A minibinder against a bacterial glyoxalase superfamily protein

A tryptophan, lying in a strand among phenylalanines and histidines, was the most distinctive residue of the site considered here. It belonged to the target, a bacterial protein of the glyoxalase/bleomycin resistance protein/dioxygenase superfamily.

Target sequence: MDEEVIPILHVADAAAAVAWYRRLGFGKEWEHRFEPGLPAFVEIARGRVRLFLSEHSGDARPDTLIYLRVRDVDAIAAEFAVPVEEAPWAREVELRDPDGNRLRIGTPVA

Starting minibinder, 94 residues: NRHRLLTRAERERLLGLFRRFVARMREIAREIRGSDYPEFFGPRHRRELREAEESLRELERRGVSRAEYDEPFNVAYGAFIRFAAILREVRKRQ

All structures and effects on binding came from computation, and none from measurement. The starting design, which could not be placed reliably on the target, served as the first running best.

(1) With tryptophan in place of Phe21 in the binder's first helix and isoleucine in place of Arg88 in its third, predicted binding suffered. Neither design had a dependable position on the target, so contacts could not explain the decline or assign it to one replacement.

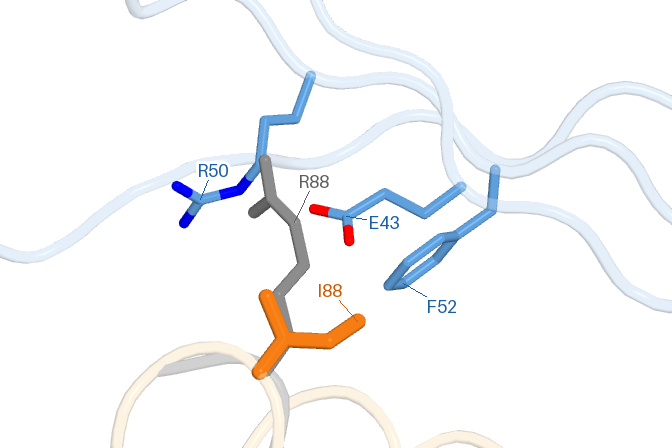
Isoleucine in place of Arg88, with the old binder laid onto the new pose, the old side chain gray, the new one orange, and target Glu43, Arg50 and Phe52 blue. Each close-up shows one of several predicted models, with close polar atoms joined by dashes; the text goes by what most predictions agree on, which may be fewer bonds.

(2) The mutant with histidine in place of Arg20, in the first helix, was classified by prediction as affinity-reducing. A long, positive side chain gave way to a shorter, mostly neutral ring, but the complex remained too uncertain to show why this mattered.

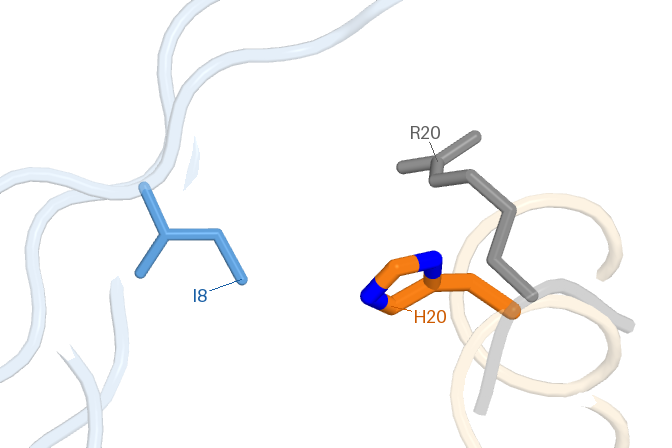
Histidine in place of Arg20, with the old binder laid onto the new pose and target Ile8 drawn.

(3) The computed outcome of tyrosine in place of Gly78, in the third helix, was a less stable complex. A large ring may have been hard to accommodate where there had been no side chain, although no reliable structure supported this inference.

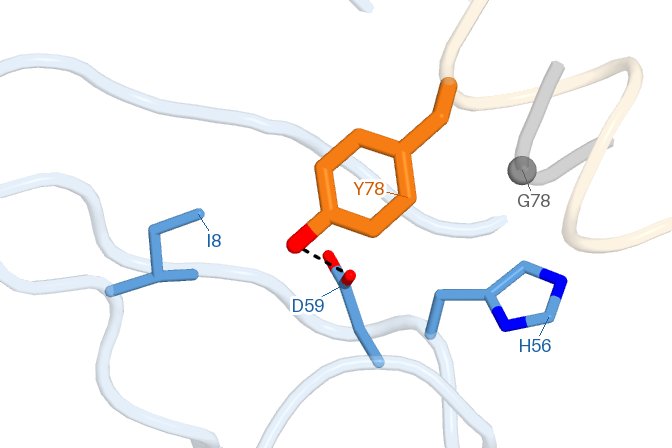
Tyrosine in place of Gly78, with target Ile8, His56 and Asp59.

(4) Under tryptophan in place of Tyr77, also in the third helix, the predicted affinity did not move appreciably. The larger aromatic left the binding mode unresolved, and the starting design remained the running best.

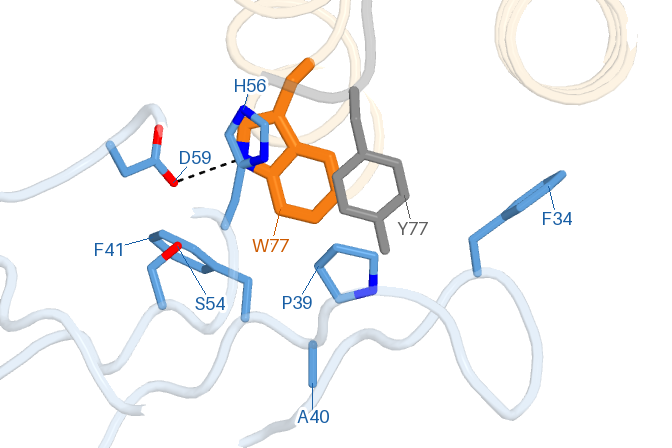
Tryptophan in place of Tyr77, with target residues including Phe34, Pro39, Phe41 and His56.

(5) As for tyrosine in place of Arg24 in the first helix together with methionine in place of Ile81 in the third, modelled binding suffered. There were no trustworthy contacts to compare, and the effects of the two replacements could not be separated.

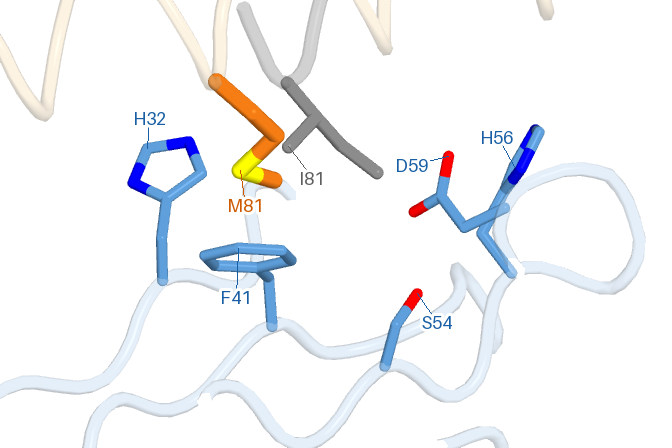
Methionine in place of Ile81, with target His32, Phe41, Ser54, His56 and Asp59.

(6) The mutant with leucine in place of Ala85, in the third helix, was predicted to be strongly affinity-enhancing. The binder now took up a well-defined position, with Leu85 resting against the target's strand residues Trp30, Phe41 and Phe52. Leucine probably reached into this aromatic cluster and buried surface that alanine's methyl group could not. This mutant became the running best.

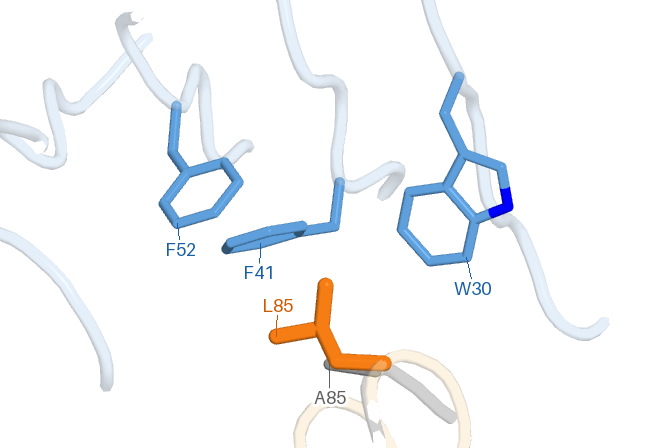
Leucine in place of Ala85, with target Trp30, Phe41 and Phe52.

(7) The predicted outcome of histidine in place of Asn74, in the third helix, was a more stable complex. Asparagine had made a backbone hydrogen bond to target His56. Histidine kept that bond and also lay against His56 and Ser57, while binder Tyr77 gained a hydrogen bond to the backbone of target Phe34. The ring may have seated this part of the helix more firmly against the target's loops, and the replacement was carried forward.

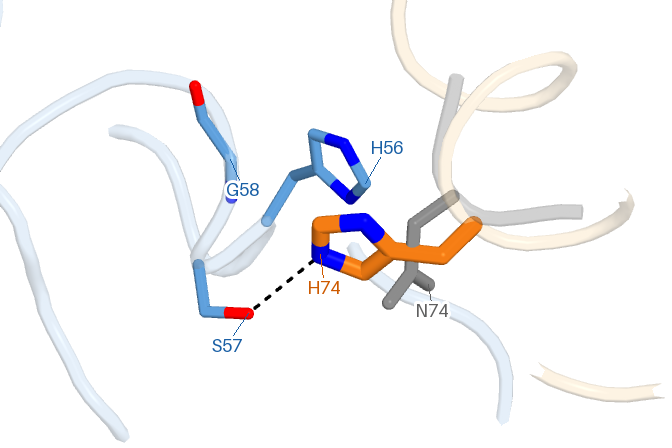
Histidine in place of Asn74, with target His56, Ser57 and Gly58.

(8) Under tyrosine in place of Phe73, in the third helix, the computed affinity moved sharply downward. Phenylalanine had made a nonpolar contact with Leu38 in a target loop, whereas the mutant could no longer be positioned with confidence. The added hydroxyl plausibly lacked either room or a hydrogen-bonding partner there.

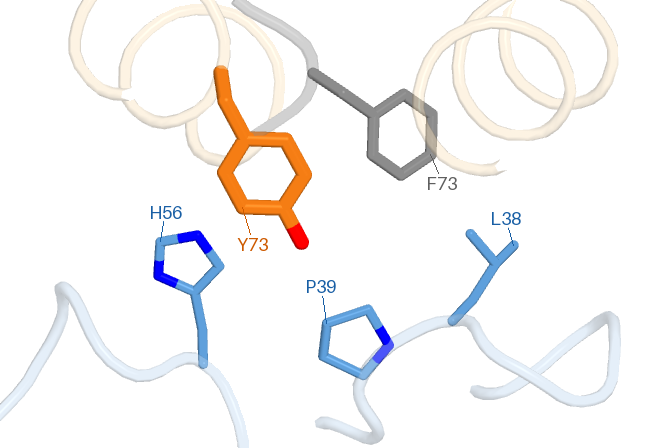
Tyrosine in place of Phe73, with target Leu38, Pro39 and His56.

(9) With leucine in place of Arg24, in the first helix, predicted binding suffered greatly. Arginine had lain against target Phe34, and without it the arrangement of the complex became uncertain. Its long chain and flat guanidinium group can both cover an aromatic ring, and leucine, though hydrophobic, may have lacked the reach.

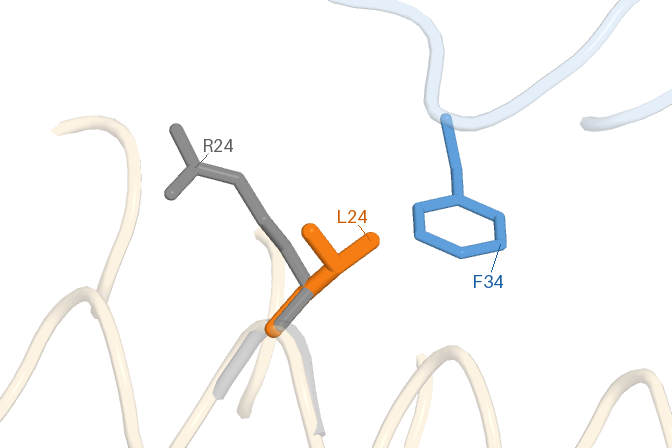
Leucine in place of Arg24, with the mutant laid onto the earlier design's pose and target Phe34 drawn.

(10) The mutant with valine in place of Ala84, in the third helix, was computed to be affinity-enhancing. Both side chains touched target Trp30 and His32, but valine's extra methyl groups presumably filled the space beside those rings more completely. Although the binder's neighbouring Leu85 lost contact with target Phe52, this mutant became the running best.

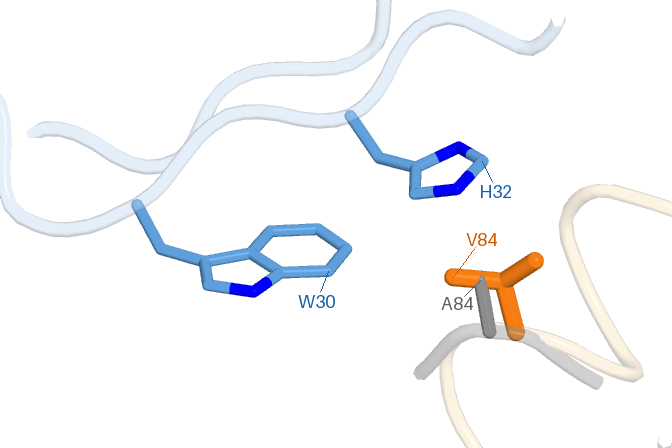
Valine in place of Ala84, with target Trp30 and His32.

(11) The modelled outcome of asparagine in place of His74 and glutamine in place of Phe80, both in the third helix, was a destabilized complex. Asn74 only grazed target His56, where histidine had provided packing and a backbone hydrogen bond. Gln80 formed a hydrogen bond to target His32 but gave up phenylalanine's packing against His32 and Phe34. Binder Tyr77 also lost its hydrogen bond and packing with Phe34. The new polar contact apparently did not repay these losses, though neither replacement could be blamed alone.

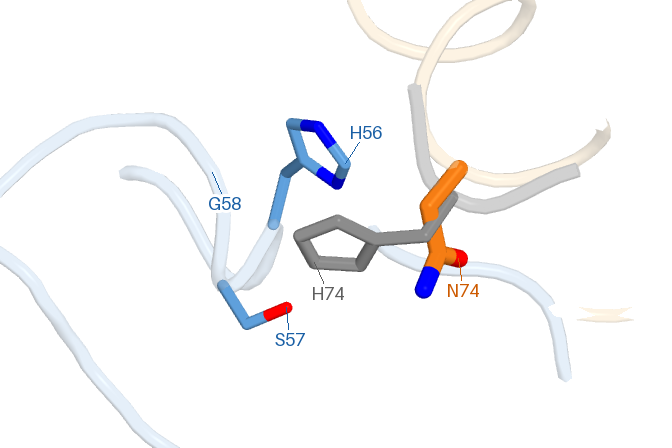
Asparagine in place of His74, with target His56, Ser57 and Gly58.

(12) Under methionine in place of His74, the expected affinity moved downward. Methionine still lay against target His56, but the backbone hydrogen bond to that residue disappeared, as did the bond from binder Tyr77 to the backbone of target Phe34. Histidine had thus outperformed both a small amide and a flexible nonpolar chain, perhaps because it supported packing and hydrogen bonding together.

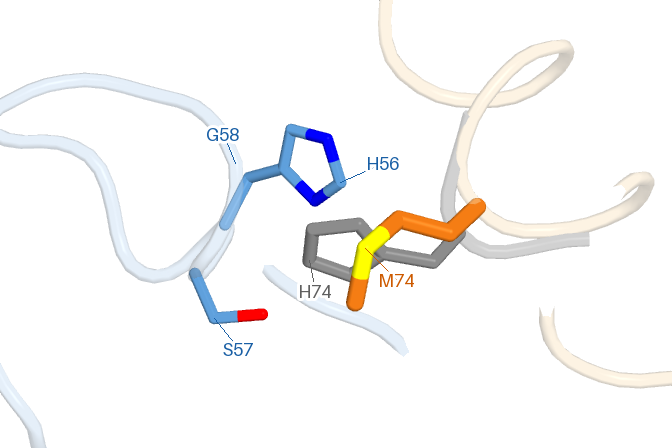
Methionine in place of His74, with target His56, Ser57 and Gly58.

(13) In the case of isoleucine in place of Arg82, in the third helix, computed binding suffered severely. Arginine had formed a salt bridge with Asp59 in a target loop, while the short, uncharged isoleucine found no lasting partner. Binder Phe73 also parted from target Leu38, and binder Tyr77 from target Phe34, suggesting that the ion pair had helped to hold the helix in position.

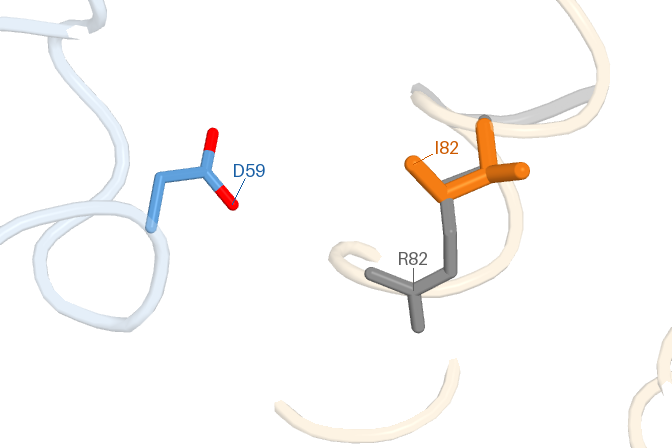
Isoleucine in place of Arg82, with target Asp59.

(14) The mutant with glutamine in place of Val84 and asparagine in place of Arg88 was classified by prediction as strongly affinity-reducing. Gln84 still met target Trp30 and His32, and Asn88 still met Trp30, but arginine's salt bridge with target Glu43 was gone. Added contacts from binder Arg20 to target Phe34 and from binder Leu85 to target Phe52 did not compensate. The cost may have come from the lost ion pair, from a polar amide set against aromatic rings, or from both.

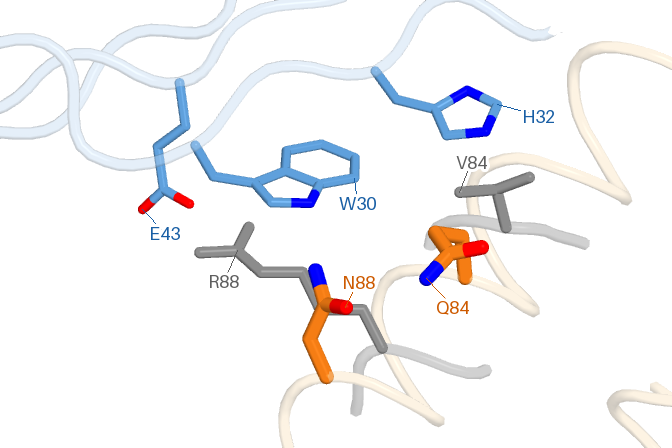
Glutamine in place of Val84 and asparagine in place of Arg88, with target Trp30, His32 and Glu43.

(15) The predicted outcome of leucine in place of Phe21 and tyrosine in place of Phe80 was a stabilized complex. Leu21 preserved the contact with target Phe34, while Tyr80 kept the ring's packing against target His32 and Phe34 and added a hydrogen bond to His32. Elsewhere, binder Arg20 came to rest on Phe34, and binder Ile81 drew away from target His56. This comparison could not divide the credit, and both replacements entered the running best.

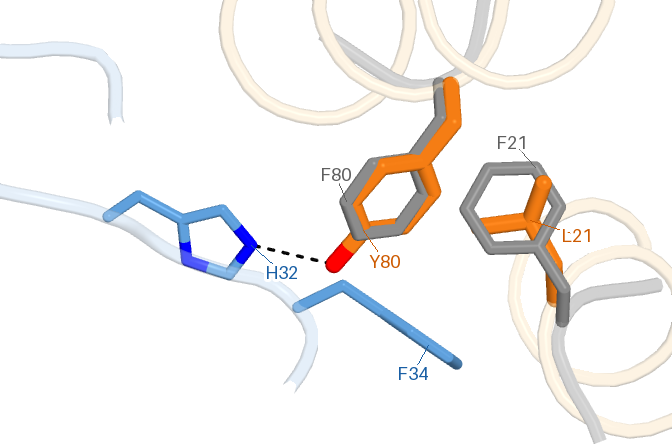
Tyrosine in place of Phe80 and leucine in place of Phe21, with target His32 and Phe34.

(16) Under phenylalanine in place of Leu21, a reversal that left Tyr80 intact, the modelled affinity moved downward. Either side chain touched target Phe34, but with phenylalanine restored, binder Arg20 lost its contact with that ring. Leucine therefore contributed in its own right, possibly by leaving room for the arginine, and it was retained.

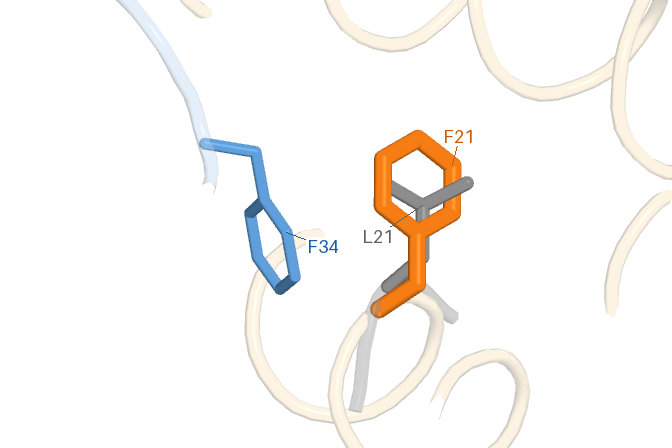
Phenylalanine in place of Leu21, with target Phe34.

The best design overall was mutant 15, which differed from the start by Leu21, His74, Tyr80, Val84 and Leu85. It was predicted to bind far better than the start, through a confidently modelled interface.

Final sequence: NRHRLLTRAERERLLGLFRRLVARMREIAREIRGSDYPEFFGPRHRRELREAEESLRELERRGVSRAEYDEPFHVAYGAYIRFVLILREVRKRQ

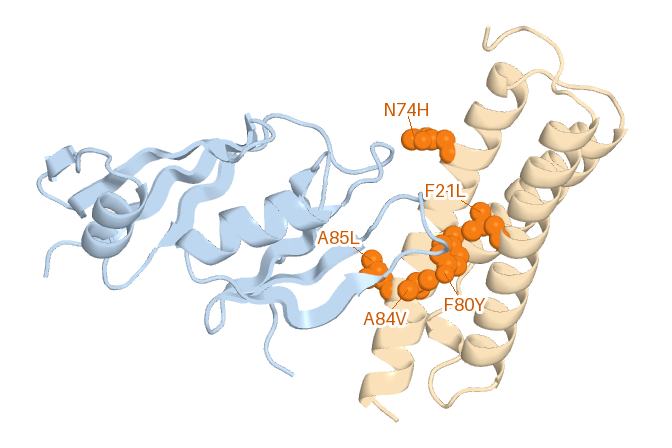
The whole final complex, with the target pale blue, the binder pale orange and the side chains that differ from the start as orange spheres.

The predictions favored a binder that covered the target's aromatic residues and paired with its nearby acids. Along the third helix, they favored medium-sized aliphatic side chains over alanine, with Leu85 against target Trp30 and Phe41 and Val84 against Trp30 and His32, while Ile81 also met Phe41. Rings occupied the earlier turns: Phe73 at target Leu38, His74 at His56, Tyr80 at His32 and Phe34, and Tyr77 hydrogen-bonded to the backbone of Phe34 and Pro39. Binder Arg82 and Arg88 supplied long, positive side chains for target Asp59 and Glu43. From the first helix, Leu17, Arg20, Leu21 and Arg24 gathered around target Phe34, with Arg20 also pairing with Glu35.

The predictions disfavored replacing the binder's interface arginines with shorter or uncharged residues, adding a hydroxyl to Phe73, exchanging His74 for asparagine or methionine, and placing an aromatic ring at position 21. With less structural support, they also argued against bulk at Gly78, which made a backbone hydrogen bond to target His56 in the final model.